Scientist: What surface of the target does this binder cover?

Colleague: It covers a patch of strands and adjoining loops on a DUF4926 domain-containing protein from Cyanobacteriota, with aromatic, small aliphatic and charged side chains. The binder is a helical minibinder of 80 residues. All structures and outcomes here are computed, and none has been checked by experiment.

Scientist: The target sequence is MIEPQLFDVIELLVDLPEFNLSLGARGAIVDCYSDGNYEIEFSDRDGETIALCTLSSNQFVVVWQAQTKRWLLVSEQLATVVDRLSEEEQKQVLNFALSLCQK

The starting binder is MSKNLRGFIAIMEAIFASANPEAREGVKALLRDPSNAEAERIIKANMPEEDGDMTVSIIKGLSEDERAEMLRAAEEVEAQ

This is the structural model for those sequences.
Amino acid sequence: MIEPQLFDVIELLVDLPEFNLSLGARGAIVDCYSDGNYEIEFSDRDGETIALCTLSSNQFVVVWQAQTKRWLLVSEQLATVVDRLSEEEQKQVLNFALSLCQK
Amino acid sequence: MSKNLRGFIAIMEAIFASANPEAREGVKALLRDPSNAEAERIIKANMPEEDGDMTVSIIKGLSEDERAEMLRAAEEVEAQ
């Protein structure tokens, strides 16, 4: 499992309308709290800070790992998200993936 | 360094790591001289529009010391 770390880049898995942020928005982890929450800084395309948000790890997925300086593969990102799902939801994801293999 | 700089560096490292060689040279050139219009054009031509616009805007908003720090970070990404 990929554990979020300081300066990782993340993408939102939820909308945060109070901050005008949508699912898929990218931010950077700028602090890691002892309760397992993270402070995330989000920026717009003009380079301005949109928000500093405290989020739990189930609200985002890591896409860039600062320690290794690499983009995570889509399969690595998927594994993290799927691990959070129920067994029944995991079965639904598997069935969808199998349908794509059959085209 | 400011909290904002640390966040910008992380975003820029990620963008830089995925950039083609021409975009990377453009980014480094703009970091050395933010008034370099050719570097700006190269960045915008060689990156997705959102990434290029953000990259140029961030770099132009940094101080000289902040750009130097970001240039070091970019060079470390290339060394990986």

Each substitution goes into the best binder so far, which I call the template. Binder Glu13, in helix 1, rests against target Trp64 and forms a salt bridge with target Lys69. Where does Glu13→Leu stand relative to the template?

Colleague: Far behind in predicted binding, with no reliable placement on the target. Leucine is similar in size but cannot pair with lysine, so this position may need a polar tip.

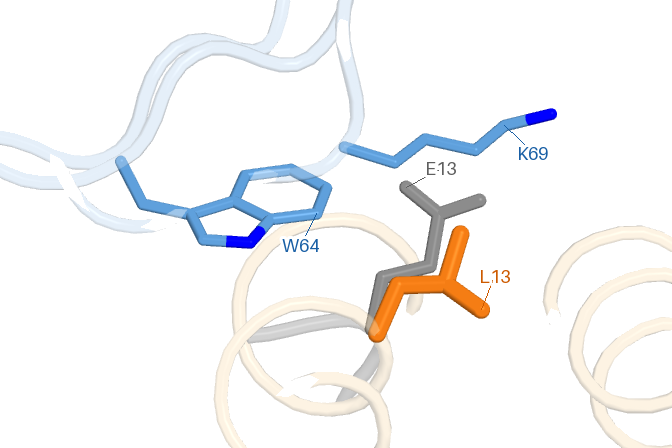
Glu13→Leu beside target Trp64 and Lys69, with the old side chain gray, the new one orange and target residues blue. The close-ups each come from a single predicted structure, whose polar contacts are dashed; the discussion ignores those that don't recur across predictions.

Scientist: Binder Ala10, also in helix 1, sits against target Phe7. Quick check on Ala10→Gly: gain, loss or wash?

Colleague: A large predicted loss, and the bound arrangement becomes uncertain. Glycine removes the methyl group that meets the ring and makes the backbone more flexible. Either could be responsible.

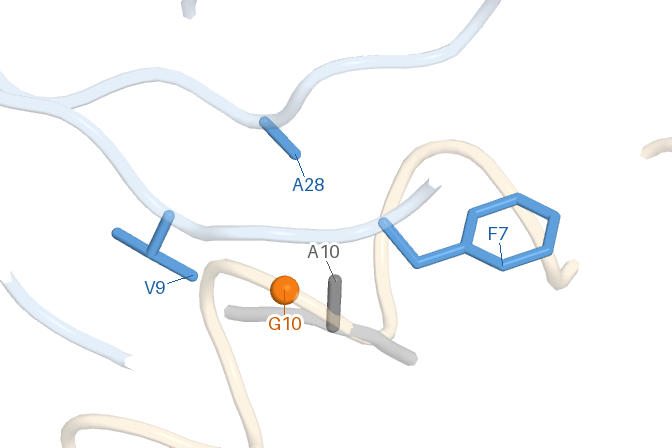
Ala10→Gly laid onto the earlier design's pose, with target Phe7, Val9 and Ala28.

Scientist: In helix 4, binder Ser57 contacts target Asp46. Is Ser57→Gly positive, negative or null for affinity?

Colleague: Positive, by prediction, and this design becomes the template. Gly57 only grazes target Asp46 and Gly47. Removing the side chain may let the helix sit more comfortably against that loop, though no new interaction accounts for the gain.

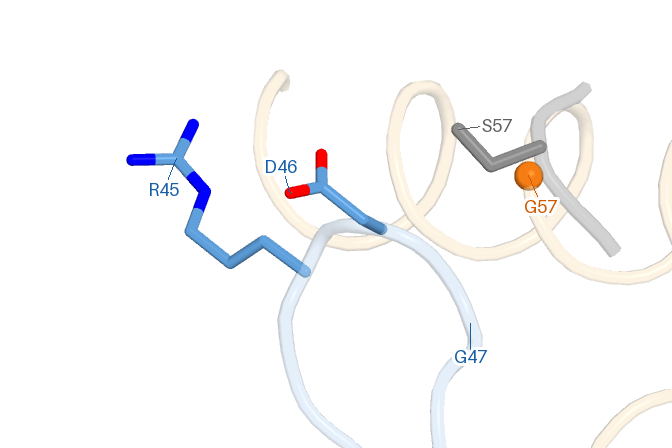
Ser57→Gly beside target Arg45, Asp46 and Gly47.

Scientist: Binder Val77, in helix 5, just brushes target Lys69. Should I prioritize Val77→Ile?

Colleague: There is no particular reason to, as modelled binding is about the same. The longer side chain reaches target Lys69, and binder Phe8 meets target Glu41, but binder Gln80 loses its packing against that lysine. These changes may cancel, and the template keeps valine.

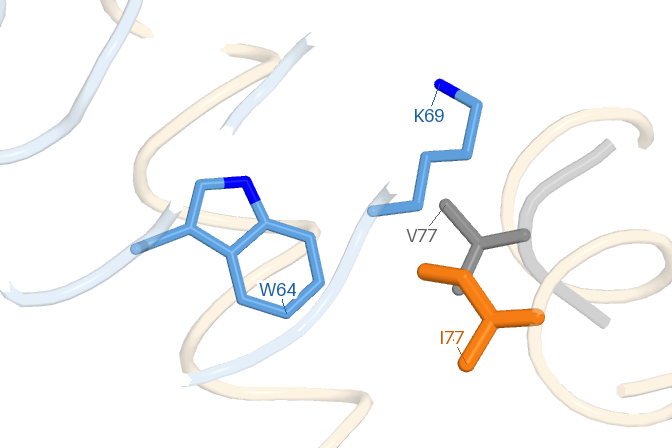
Val77→Ile near target Trp64 and Lys69.

Scientist: Binder Glu49, in helix 4, lies against target Arg45 and forms a salt bridge with it. Does Glu49→Ala enhance binding?

Colleague: No, predicted binding is essentially unaltered, so glutamate stays. Alanine hardly reaches the arginine, while binder Gln80 gains a hydrogen bond to the backbone of target Lys69. The bridge may be dispensable because binder Asp53 also pairs with target Arg45.

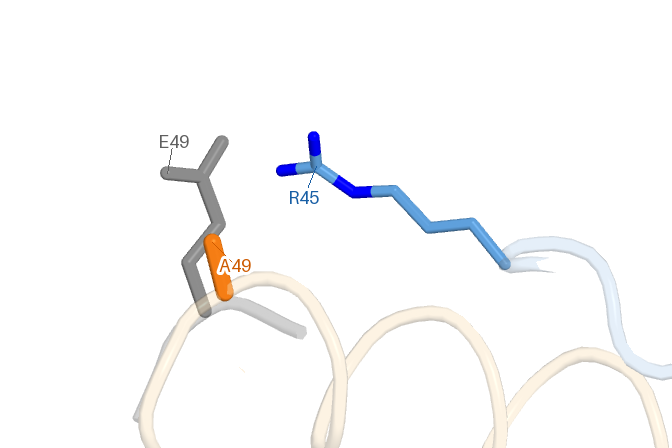
Glu49→Ala next to target Arg45.

Scientist: Back to binder Ala10 and its contact with target Phe7. Is the Ala10→Val design a better binder than the template?

Colleague: No, it is predicted to be far poorer, and no dependable complex emerges. Valine branches right next to the backbone, which suits helices poorly and may be an awkward shape for this spot.

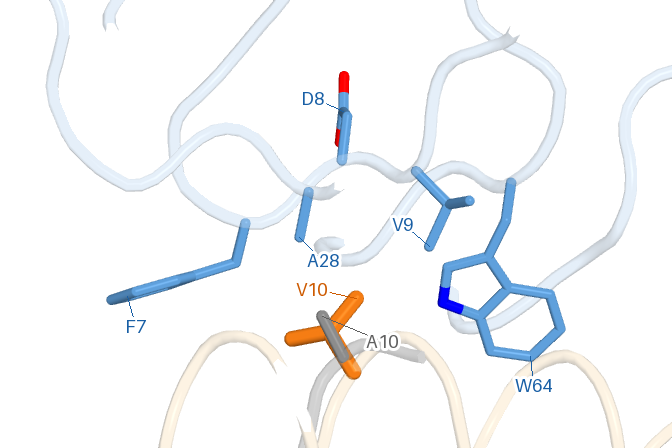
Ala10→Val among target Phe7, Asp8, Val9, Ala28 and Trp64.

Scientist: Ala10→Tyr replaces the same methyl group on target Phe7 with an aromatic ring. Where does that design stand?

Colleague: Far behind the template in the predictions, without a trustworthy binding position. Aromatic rings can stack, but I suspect tyrosine needs much more room than exists between the helix and the target's strands.

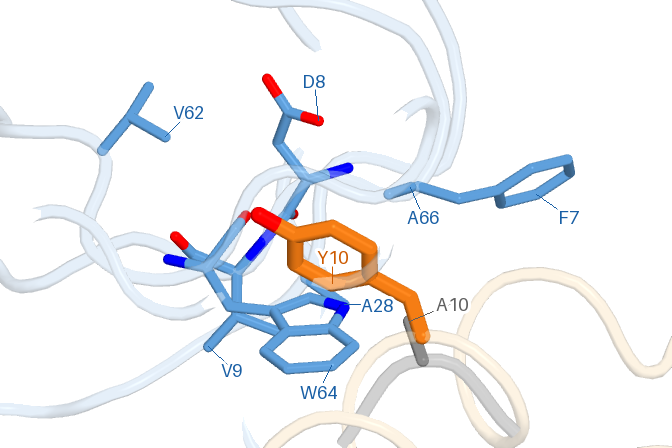
Ala10→Tyr laid onto the earlier design's pose, with target residues including Phe7, Val9, Ala28 and Trp64.

Scientist: Binder Glu13 still touches target Trp64 and pairs with target Lys69. Is Glu13→Met a gain, a loss or a wash?

Colleague: A large computed loss, leaving the binder's placement unresolved. Methionine is more flexible than leucine yet fares similarly, which suggests that hydrophobic contact alone does not replace glutamate's polar end.

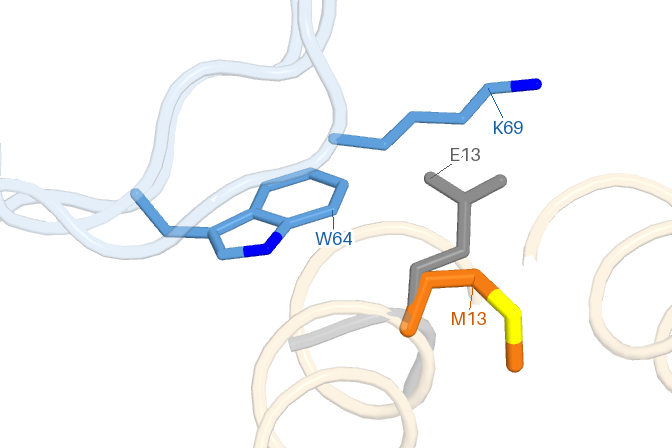
Glu13→Met beside target Trp64 and Lys69.

Scientist: Binder Ile58, in helix 4, leans on target Gly47. How would you rate Ile58→Thr for affinity?

Colleague: Null, as predicted, so isoleucine remains. The smaller, more polar threonine only skims target Asp46 and Gly47, while binder Met54 picks up contact with target Ser43. The isoleucine's contact seems either minor or easily compensated.

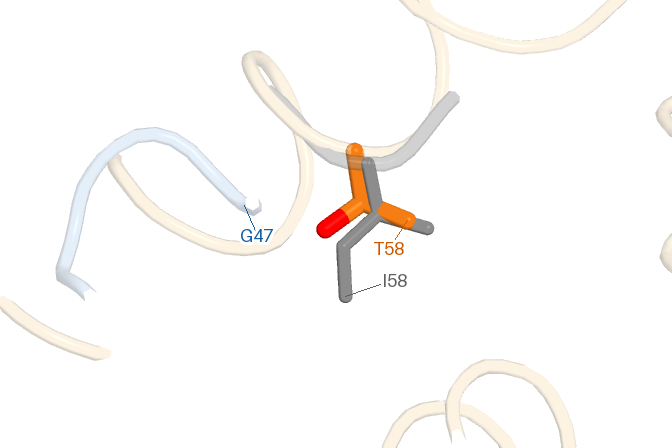
Ile58→Thr next to target Gly47.

Scientist: Binder Ala14, in helix 1, nestles against target Trp64 and Trp71, and its backbone hydrogen-bonds to the latter. Should Ala14→Trp be a priority to make?

Colleague: No, deprioritize it. Expected binding falls sharply, and there is no credible docked arrangement. Alanine probably lets the helix come close enough for that backbone bond, whereas a bulky indole would hold it away.

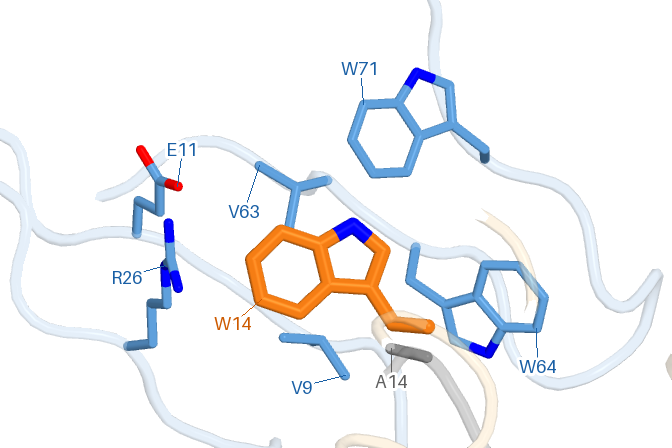
Ala14→Trp among target residues including Val9, Arg26, Trp64 and Trp71.

Scientist: Binder Phe8, in helix 1, makes only glancing contact with target Glu41, Ser43, Gly47 and Thr49. Does Phe8→Lys enhance binding?

Colleague: Yes, it enhances predicted binding and joins Gly57 in the template. Lys8 hydrogen-bonds to the backbone of target Gly47. Binder Ile11 gains contact with target Val9 and Gly27, and binder Gln80 trades its packing against target Lys69 for a bond to that residue's backbone. An amine plausibly suits this oxygen-rich patch better than a nonpolar ring does.

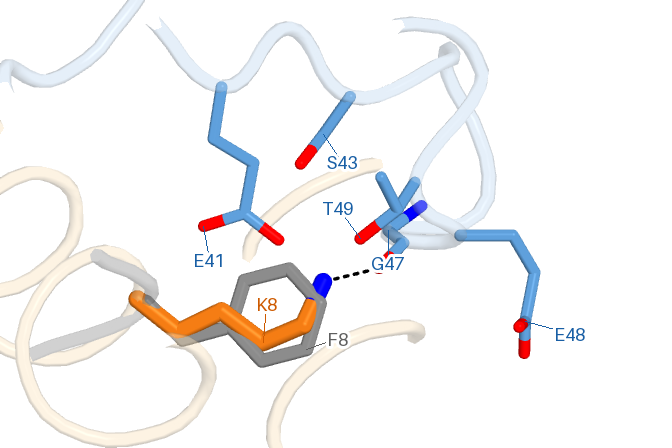
Phe8→Lys with target Glu41, Ser43, Gly47, Glu48 and Thr49.

Scientist: Binder Met54, in helix 4, shares a backbone-to-backbone hydrogen bond with target Arg45. Does Met54→Trp make a better binder?

Colleague: No, the two are modelled as on par, and methionine stays. Tryptophan only brushes target Ser43, Asp44 and Arg45. Binder Asp51 gains a salt bridge with target Arg26, while binder Glu49 loses packing against target Arg45. The contacts appear to shuffle without net benefit.

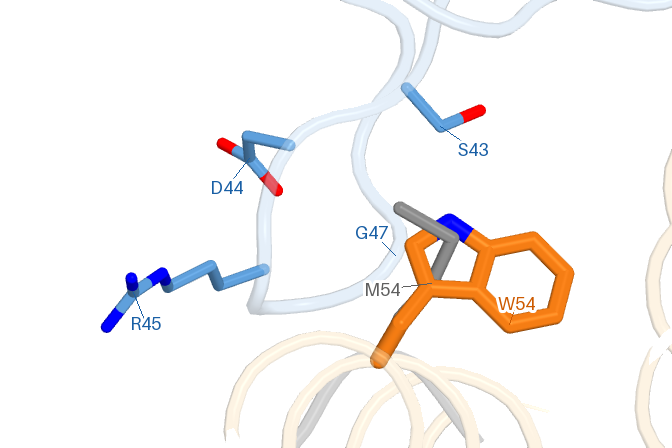
Met54→Trp beside target Ser43, Asp44, Arg45 and Gly47.

Scientist: Glu13→Gln removes the charge from the binder residue that meets target Trp64 and bridges to target Lys69. Where does it stand against the template?

Colleague: About level in predicted binding, so it is not carried forward. Gln13 keeps the tryptophan contact without the salt bridge. Binder Gln80 now touches target Lys69 and hydrogen-bonds to the backbone of target Thr68. Polarity may matter more than charge at position 13, although the leucine and methionine designs lack Lys8, so the comparison is imperfect.

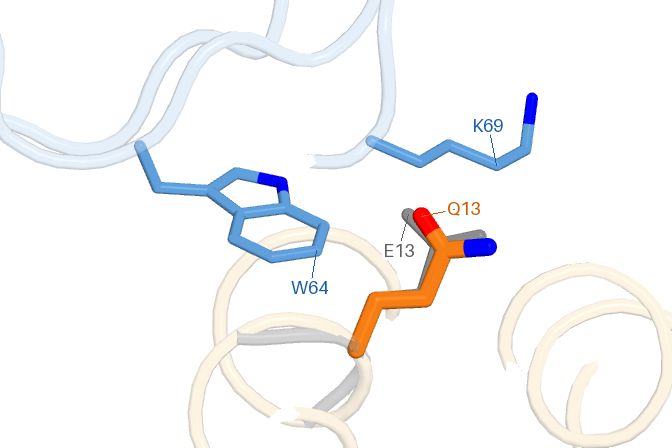
Glu13→Gln beside target Trp64 and Lys69.

Scientist: Binder Arg6, in helix 1, lies against target Phe7. Quick check on Arg6→Trp: gain, loss or wash?

Colleague: A predicted wash, leaving the template unchanged. Tryptophan also meets target Phe7, and binder Gln80 regains packing against target Lys69. An aromatic partner seems to offer that ring no more than arginine does.

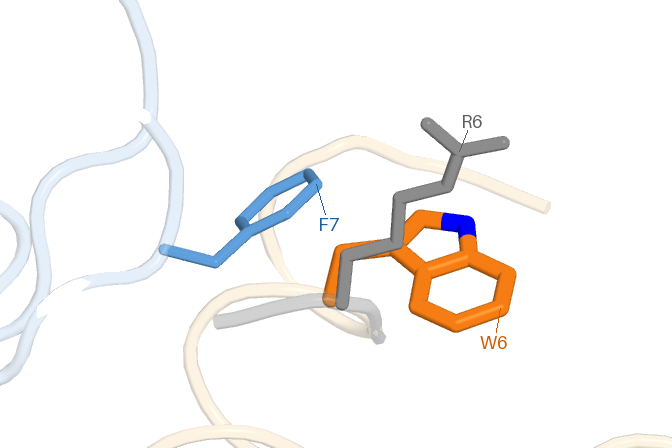
Arg6→Trp next to target Phe7.

Scientist: At that same contact with target Phe7, is Arg6→Leu positive, negative or null?

Colleague: Most likely null for computed affinity, so arginine stays. Leucine keeps the contact, and binder Gln80 again settles against target Lys69. Position 6 apparently accepts quite different side chains that offer some nonpolar surface.

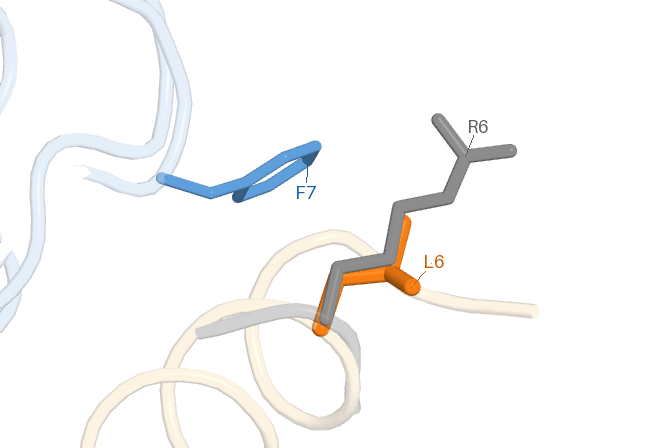
Arg6→Leu next to target Phe7.

Scientist: Binder Ala10 still rests on target Phe7. With Lys8 now in the template, should I prioritize Ala10→Val?

Colleague: No, predicted binding falls, though less severely than on the earlier template. This time the complex is well defined, with valine against target Phe7 and Val9, while binder Glu49 loses packing against target Arg45. Lys8 may help the interface tolerate an awkward residue, but touching more of the target does not guarantee a better fit.

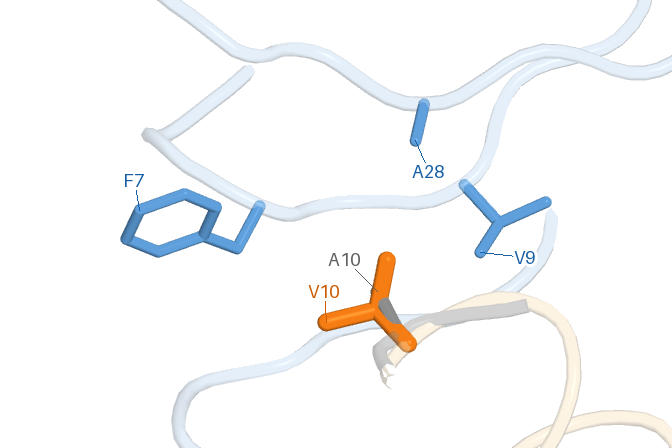
Ala10→Val with target Phe7, Val9 and Ala28.

Scientist: Does Ala10→Pro, replacing that same alanine against target Phe7, enhance binding?

Colleague: Yes, predicted binding improves greatly, and this becomes the template. Pro10 fits against target Phe7 and Ala28. Binder Arg6 now touches target Val30 and hydrogen-bonds to its backbone, and the backbone of binder Gly7 bonds to target Glu41. Binder Lys3 loses a salt bridge with target Asp31, and binder Ile11 gives up contact with target Ala28. Proline often disrupts helices, but here its compact, rigid ring may match the surface and reposition the preceding turn.

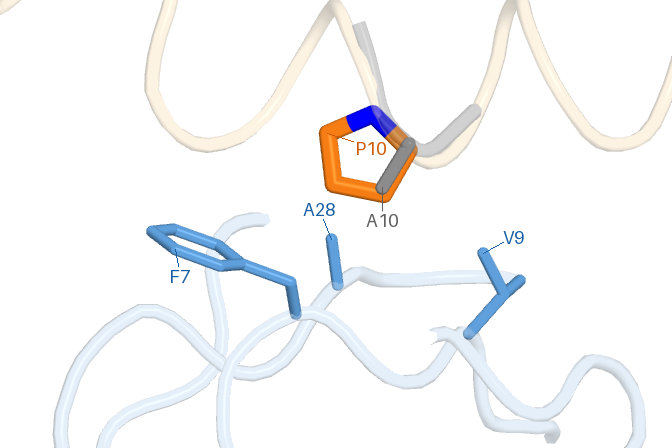
Ala10→Pro with target Phe7, Val9 and Ala28.

Scientist: Binder Ile11, in helix 1, covers target Val9 and Gly27. Is the Ile11→Met design better than the template?

Colleague: No, they are predicted to be on par, so isoleucine stays. Methionine keeps those contacts and extends to target Arg26, while binder Met54 meets target Ser43. Either hydrophobic side chain seems adequate.

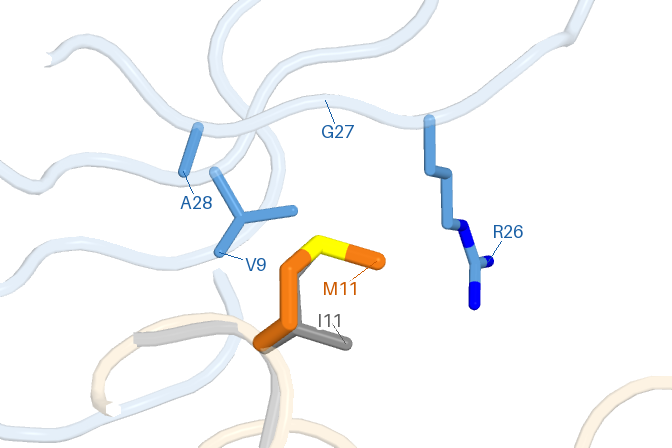
Ile11→Met among target Val9, Arg26, Gly27 and Ala28.

Scientist: Which design is best overall?

Colleague: Phe8→Lys/Ala10→Pro/Ser57→Gly, which has a confidently modelled interface and is predicted to bind far better than the start. Its sequence is MSKNLRGKIPIMEAIFASANPEAREGVKALLRDPSNAEAERIIKANMPEEDGDMTVGIIKGLSEDERAEMLRAAEEVEAQ

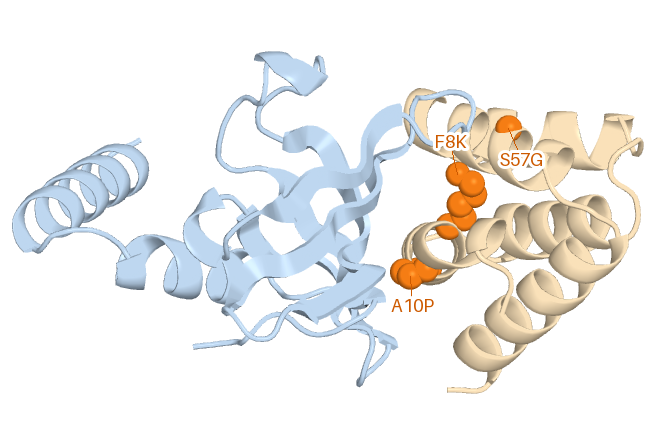
The whole final complex, with the target pale blue, the binder pale orange and side chains that differ from the start as orange spheres.

Scientist: So what does this target want from a binder?

Colleague: The predictions favor helix 1 lying close against the target's strands. At binder position 10, facing target Phe7 and Ala28, they prefer proline, then alanine, over glycine, valine or tyrosine. At position 14 they favor small alanine against target Trp64 and Trp71, and argue against tryptophan's bulk. Position 13 does well with polar glutamate or glutamine and poorly with leucine or methionine, while position 11 takes hydrophobic isoleucine or methionine.

They also favor lysine at binder position 8, which in the final model forms a salt bridge with target Glu41 and hydrogen-bonds to target Ser43, Thr49 and the Gly47 backbone. Helix 4 covers the loop around target Arg45, where glycine is preferred to serine at binder position 57. Binder positions 6, 49, 54, 58 and 77 tolerate the substitutions tried. The main things to avoid are bulk, branching or glycine at position 10, bulk at 14, and nonpolar side chains at 8 and 13.